Mutating a nanobody against a DUF4878 domain-containing protein

The starting design is a nanobody with this sequence: EVQLVESGGGLVQTGDSLRLSCAASGSTFGIMAMAWFRQAPGKQRELVARVSSDGNTDYADFAKVRFTISRDTAKQTVYLQMSSLRPEDTAVYYCAVMTINDIYWGQGTQVTVSS

Its target is a DUF4878 domain-containing protein from a Gammaproteobacteria bacterium: MKKTITLLMILVVSGLAYASNNPSDIIFNYYDALNIGDYKKAYSYLSQERKSVIKENEYVSFHEKAPYKEVYDQFIKYELIKEAILEDTAILELKTKIPAQSIILPIFYSASYMETDTPAGKEELSKFVKKRLKEIGKDVPILYVYGDIVVNMVKENGEWKLAKNKDPQ

Computed backbone of the complex, before any changes:
Amino acid sequence: MKKTITLLMILVVSGLAYASNNPSDIIFNYYDALNIGDYKKAYSYLSQERKSVIKENEYVSFHEKAPYKEVYDQFIKYELIKEAILEDTAILELKTKIPAQSIILPIFYSASYMETDTPAGKEELSKFVKKRLKEIGKDVPILYVYGDIVVNMVKENGEWKLAKNKDPQ
Amino acid sequence: EVQLVESGGGLVQTGDSLRLSCAASGSTFGIMAMAWFRQAPGKQRELVARVSSDGNTDYADFAKVRFTISRDTAKQTVYLQMSSLRPEDTAVYYCAVMTINDIYWGQGTQVTVSS
Repeated sequence: MKKTITLLMILVVSGLAYASNNPSDIIFNYYDALNIGDYKKAYSYLSQERKSVIKENEYVSFHEKAPYKEVYDQFIKYELIKEAILEDTAILELKTKIPAQSIILPIFYSASYMETDTPAGKEELSKFVKKRLKEIGKDVPILYVYGDIVVNMVKENGEWKLAKNKDPQ
Repeated sequence: EVQLVESGGGLVQTGDSLRLSCAASGSTFGIMAMAWFRQAPGKQRELVARVSSDGNTDYADFAKVRFTISRDTAKQTVYLQMSSLRPEDTAVYYCAVMTINDIYWGQGTQVTVSS
């Protein structure tokens, strides 16, 4: 319903080419790109400052060589909590919910012989993990880890981009 | 958010060894990989070595024989043991952590190898 209403508003307001150009829309598009393994698209959402730190080919390679990431990402739930916009900057607060590594990593280790270098192999691993989590959940409640994420964003040439994270102090 | 603290850099001579350390703290849930990158003046930042959450490692060609990456999962700390250092290894070495949602970078530690 909410997505359908948003699309209709975009179509009705023909003078707004970027009606879905909110920082929150961009961050969820970024997470969607990560979830499907489209790391070139994910890279395109980074600010120029972040792109100066790591080039596209290294960014893509770093993600592709994390063997469980694409499957693990499918089990992450994101919830937008706050969106604070000030001119060309924004701060987003999100909550995450994922199965604890103590639960999910043993499942991945038990599947270490599966071929995961292809989309078909990744889909087979995803089905295996889902099945195994369901089986475990019949006997005991699945342990979840909850986290808080703060995302800094900057507007560049009219588009919201993921900014550099602030230094830890 | 993830905070990274690197240590172990310094000035050494050709043929020396160094061990770099990087401790991750803060929201360390969902760490998928830890890595070392390096950047020499005027060059792009390049991968040196990475270790993923399943324990698999990967190395750049220049590092395969001389460098070893390792991880202490309990401490969320990654190490780079560098041996037989050469002047061309002179660079700022950066710790990187890939989490479920982003890549985080350390401040870098200078390694300088003199003749």

Numbering runs sequentially along each chain, with no antibody scheme. The nanobody sits mainly against target helices. Binder A35, F37, R50, A96, M98 and I103 gather around target F62, while binder D58 and D102 form salt bridges with target K65 and R50, respectively. All structures and binding outcomes here are computed, and none is measured. Each variant is made from the best design so far, called the incumbent.

The first variant changes N to I at position 101 in CDR3, where the asparagine touches target I149. It is predicted to bind more weakly and is dropped. The nanobody adopts another pose, with a backbone hydrogen bond between I101 and target R50, so the added hydrophobicity does not yield better packing against I149.

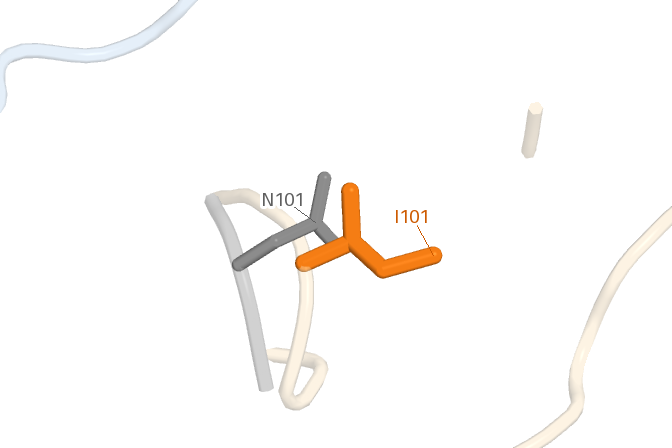
N to I at position 101, with the old binder overlaid on the new pose, old side chain gray and new orange; target residues, blue in close-ups, are too distant to appear here. Throughout, dashed lines are the polar contacts of just the one model drawn; the text follows the consensus of the predictions, so the two can differ.

Next come F to Y at position 29 in CDR1 and S to E at position 53 in CDR2. F29 rests on target I98 and V145, and S53 has a backbone hydrogen bond with target Y109. Predicted binding is about unchanged, and the incumbent stays. In an altered pose, Y29 has no lasting partner, while E53 meets target F62 and forms a salt bridge with K65. Gains and losses may cancel.

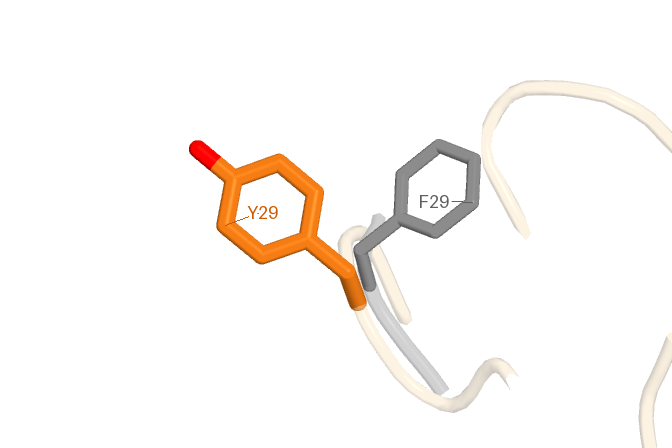
F to Y at position 29, with no target residue near enough to draw.

Another pair is F to L at position 29 and N to D at position 101, replacing the residues on target I98 and V145 and on target I149. This variant is predicted to bind about as tightly as the incumbent and is not kept. The pose shifts, leaving L29 grazing target F62 and D101 in a backbone hydrogen bond with target R50. The original contacts of F29 seem replaceable.

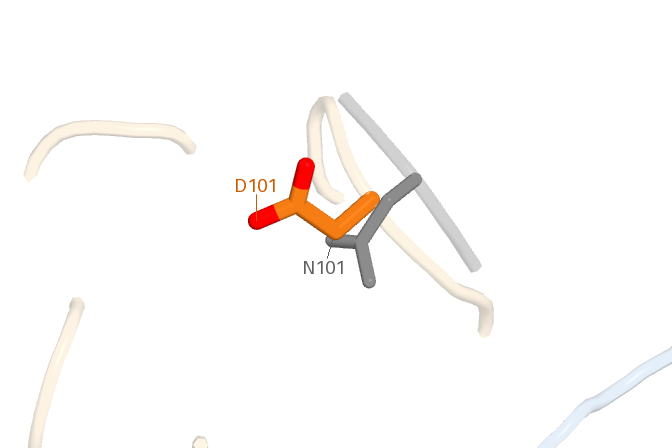
N to D at position 101, with no target residue in drawing range.

R to H at position 50 in CDR2 comes with A to V at position 96 in CDR3. Both old residues touch target F62, and the arginine also reaches target K65. The prediction is much weaker binding, so both mutations are discarded. No reliable pose emerges. Disturbed packing around F62 is plausible, but neither mutation can be singled out.

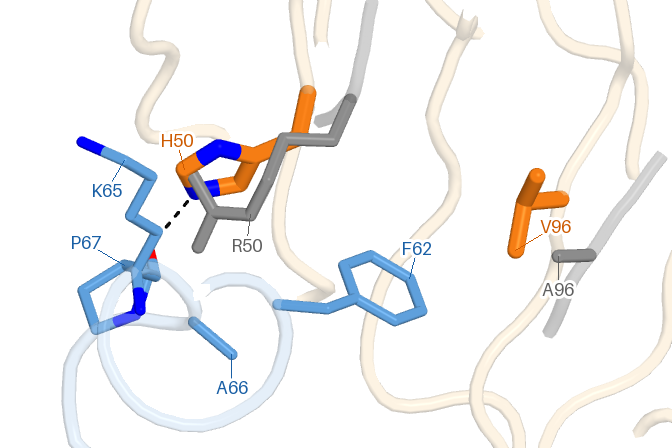
R to H at position 50 and A to V at position 96, with target F62, K65, A66 and P67.

I to T at position 103 alters a CDR3 residue lying against target Y59, F62 and H63. The variant is predicted to bind more weakly. In a changed pose, T103 hydrogen-bonds to target R50, touches K164 and pairs backbone to backbone with N165. A smaller, polar side chain probably suits the aromatic patch less well.

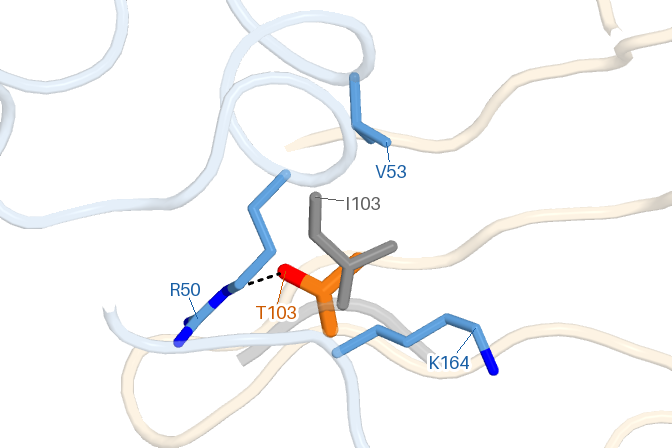
I to T at position 103, with target R50, V53 and K164.

S to A at position 27, a CDR1 site without a steady target partner, accompanies I to V at position 103, on that same aromatic patch. Weaker binding is predicted. A27 stays unengaged, V103 lies against target V53 and K164, and binder F29 and M32 lose target I98 and K69, respectively. Valine may be too short for the patch, though its effect is not isolated.

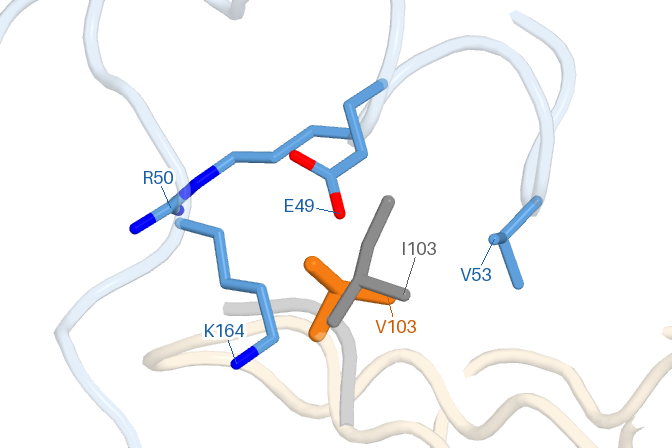
I to V at position 103, with target E49, R50, V53 and K164.

S to R at position 53 replaces the serine linked to target Y109 by a backbone hydrogen bond. This design is expected to bind more weakly. R53 only brushes target P67, Q101 and L105, and the salt bridge from binder D58 disappears, along with some packing by binder F29 and A96. Binder D102 gains a hydrogen bond to target N165, but the long arginine seems to unsettle more than it adds.

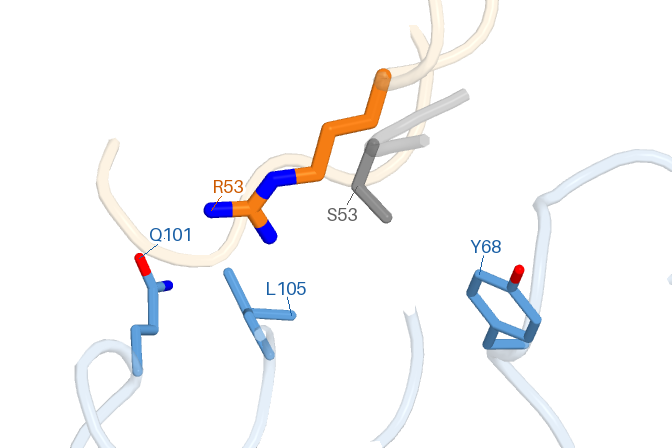
S to R at position 53, with target Y68, Q101 and L105.

I to L at position 100 is combined with I to V at position 103. I100 contacts target Y72, I76 and I98, and I103 covers the aromatic patch. Together they are predicted to weaken binding. L100 merely skims target K69, V103 skims target R50, and binder D58 loses its salt bridge. CDR3 appears sensitive to side-chain shape even when hydrophobic character is kept.

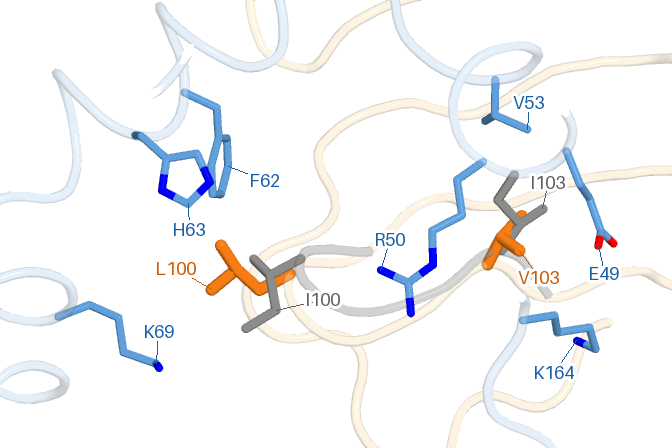
I to L at position 100 and I to V at position 103, with target residues including R50, F62, H63 and K69.

The next variant has A to D at position 35 in CDR1 and Y to I at position 104 in CDR3. A35 touches target F62, and Y104 touches target N165. It is predicted to bind far more weakly and cannot be placed with confidence. Burying a carboxylate against a phenyl ring would be costly, although losing the tyrosine may also matter.

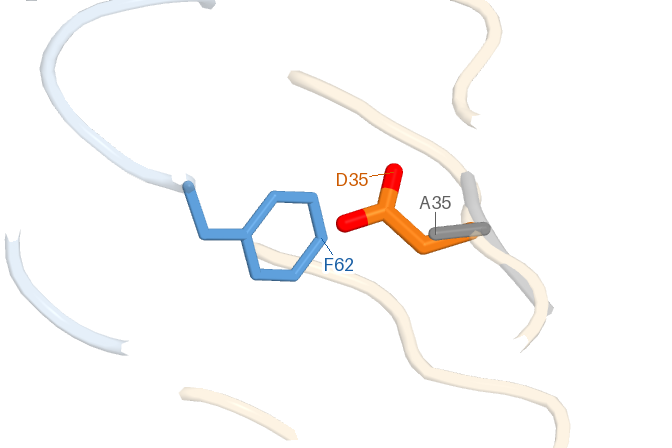
A to D at position 35, overlaid on the incumbent's pose beside target F62.

D to R at position 54 reverses the charge of a CDR2 residue next to target P67. Modelled binding is weaker. R54 packs against and hydrogen-bonds to target Y68, while binder R50 and D102 gain hydrogen bonds to target S61 and N165. These contacts do not explain the decline.

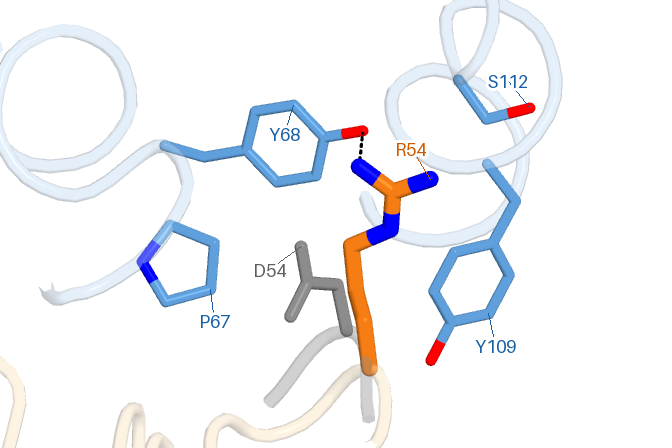
D to R at position 54, with target P67, Y68, Y109 and S112.

I to A at position 103 puts a methyl group where isoleucine meets target Y59, F62 and H63. The variant is predicted to bind much more weakly, and its pose is uncertain. Taken with the threonine result, this suggests that the position needs substantial hydrophobic bulk.

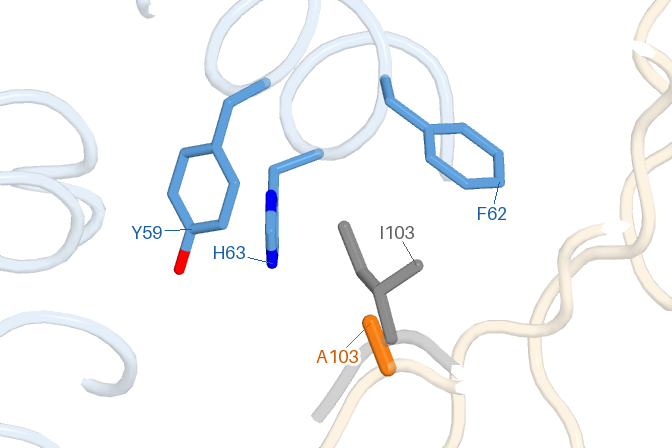
I to A at position 103, overlaid on the incumbent's pose with target Y59, F62 and H63.

D to I at position 54 makes the neighbour of target P67 nonpolar. Predicted binding hardly moves, and the starting design remains the incumbent. The new isoleucine lies against target Y68 and Y109, while binder F29 loses target I98, perhaps an even trade.

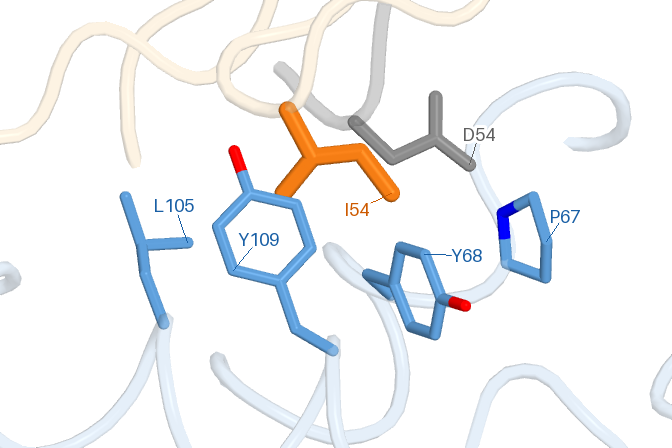
D to I at position 54, with target P67, Y68, L105 and Y109.

S to F at position 52 changes another CDR2 residue touching target P67. This variant is predicted to bind more tightly and becomes the incumbent. F52 spans target F62, K65, A66 and P67, and binder R50 moves from target K65 to hydrogen-bond with S61. The ring probably fills space that serine leaves open, outweighing the lost contacts of binder F29 with target V145 and binder A96 with target F62.

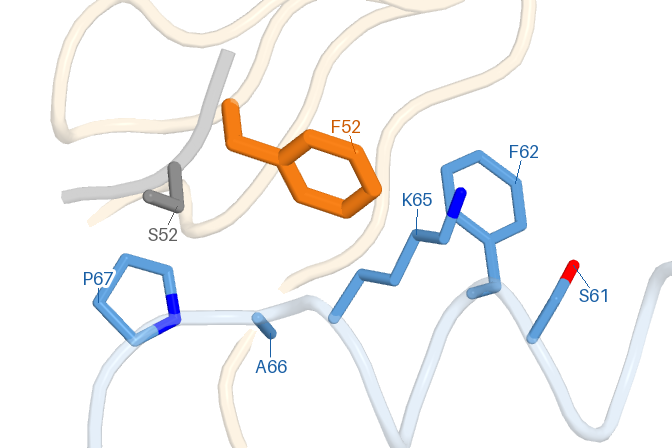
S to F at position 52, with target S61, F62, K65, A66 and P67.

On that background come G to R at position 30 in CDR1 and I to T at position 100. G30 scarcely reaches target Q101, while I100 touches target Y72 and I76 and has a backbone hydrogen bond with K69. Tighter binding is predicted, and both mutations carry forward. R30 stretches along target Y72, Q101 and L105, hydrogen-bonding to Q101. T100 keeps the isoleucine's contacts, and binder F52 loses target P67. The arginine's reach is a likely contributor, but neither mutation is tested alone.

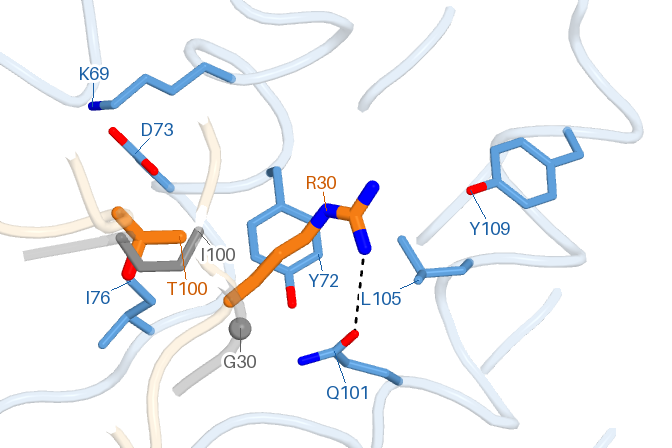
G to R at position 30 and I to T at position 100, with target residues including K69, Y72, I76, Q101 and L105.

M to L at position 98 is paired with I to L at position 103. In the incumbent, M98 contacts target F62, H63 and K69, and I103 contacts target Y59 and F62. The result is predicted to bind more tightly and takes over as incumbent. L98 keeps the same partners, while L103 lies on target I54 and F62 and makes a backbone hydrogen bond with target R50. Binder N101 and D102 gain hydrogen bonds to target Y30, and binder M32 meets target Y72. Together the leucines may seat CDR3 better while preserving its bulk.

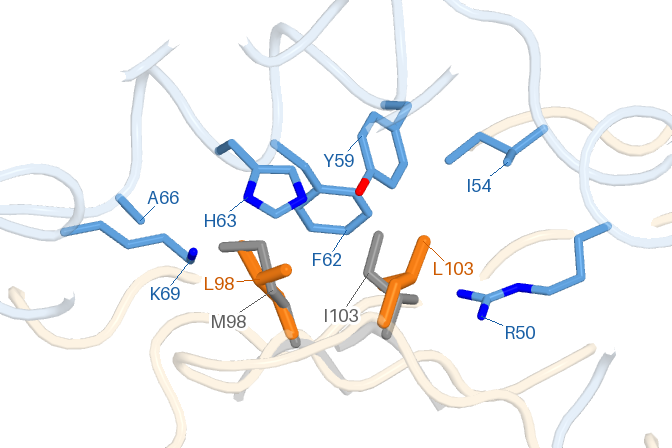
M to L at position 98 and I to L at position 103, with target residues including R50, I54, F62, H63 and K69.

T to K at position 100 replaces the threonine that touches target Y72 and I76 and shares a backbone hydrogen bond with K69. Predicted binding is far weaker, so threonine stays. K100 retains those contacts, but binder M32 shifts from target Y72 to A66, and binder L103 loses its hydrogen bond. These changes hardly account for so large a drop; a positive charge near target K69 may contribute.

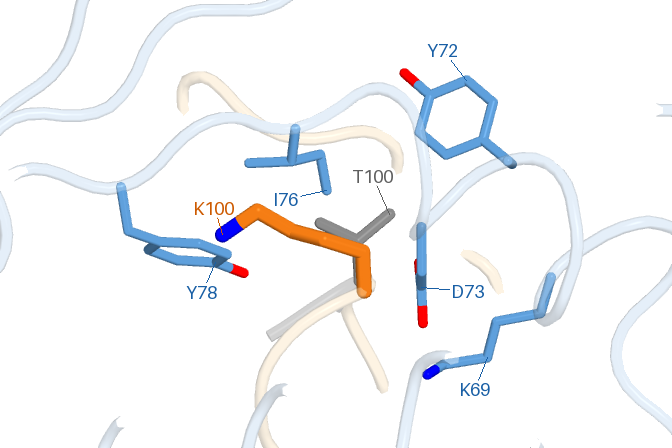
T to K at position 100, with target K69, Y72, D73, I76 and Y78.

L to V at position 103 comes with Y to R at position 104. L103 engages target R50, I54 and F62, and Y104 rests on target N165. The variant is predicted to bind much more weakly and is set aside. There is no dependable pose to inspect. The result fits earlier shortenings at position 103, though the arginine could share the blame.

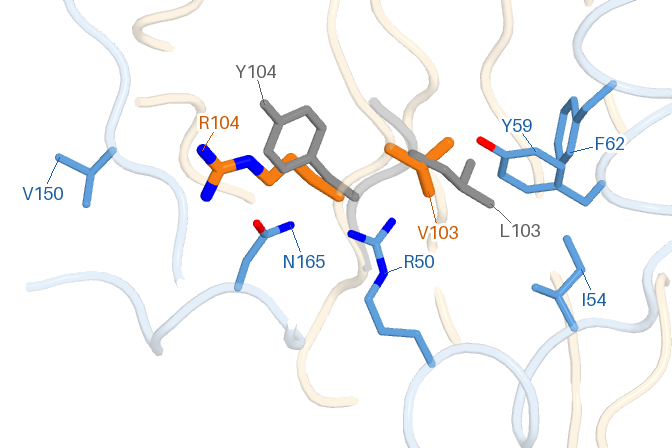
L to V at position 103 and Y to R at position 104, overlaid on the incumbent's pose with target residues including R50, I54, F62 and N165.

D to Y at position 102 is joined by Y to H at position 104. D102 hydrogen-bonds to target Y30 and forms a salt bridge with target R50, while Y104 touches target N165. Far weaker binding is predicted, and the incumbent stands. The pose is unresolved. Tyrosine cannot supply the salt bridge, which is a plausible cause, but the histidine's effect cannot be separated.

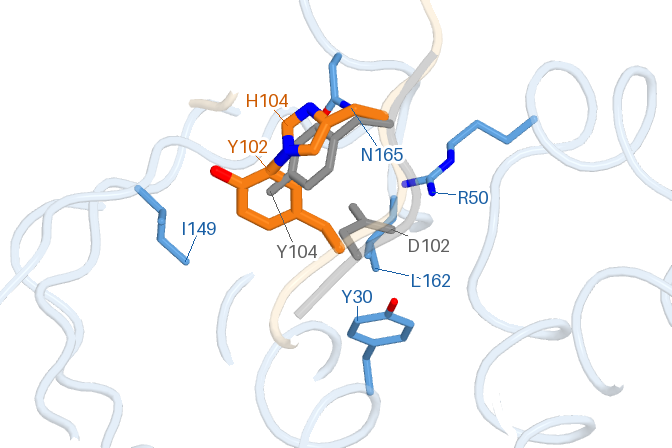
D to Y at position 102 and Y to H at position 104, overlaid on the incumbent's pose with target Y30, R50, I149, L162 and N165.

The best design overall carries R30, F52, L98, T100 and L103. It is predicted to bind far more tightly than the start, with a confidently modelled interface. Its sequence is: EVQLVESGGGLVQTGDSLRLSCAASGSTFRIMAMAWFRQAPGKQRELVARVFSDGNTDYADFAKVRFTISRDTAKQTVYLQMSSLRPEDTAVYYCAVLTTNDLYWGQGTQVTVSS

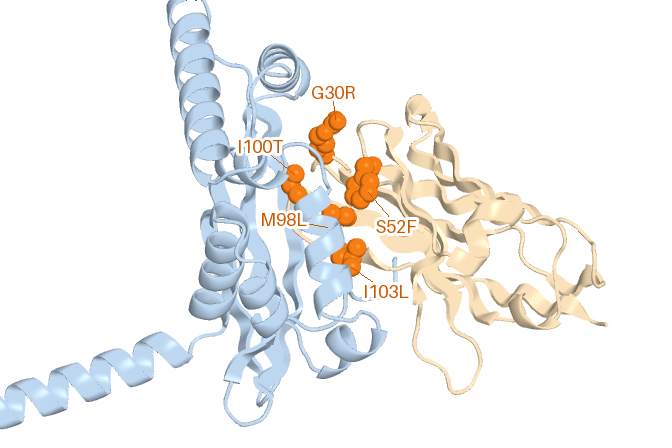
The whole final complex, with the target pale blue, the binder pale orange and the side chains that differ from the start as orange spheres.

The predictions favor a binder that encloses target F62. Small alanines at binder positions 33 and 35 sit against it, alongside F37, R50, an aromatic ring at 52 and leucines at 98 and 103. The ring at 52 and hydrophobic bulk at 103 have the clearest support from single mutations. Around target Y72, the favored combination is a long arginine at binder position 30 and a compact, uncharged threonine at 100.

Polar contacts frame this core in the final model. Binder R50 pairs with target E58, binder D58 with target K65, and binder D102 with target R50 and Y30, which argues for keeping those charges. The predictions disfavor shrinking binder position 103, lysine at 100, isoleucine at 101 and arginine at 53 or 54. Aspartate at 35, histidine at 50, valine at 96 and replacements of D102 or Y104 also look risky, although that evidence comes only from paired mutations.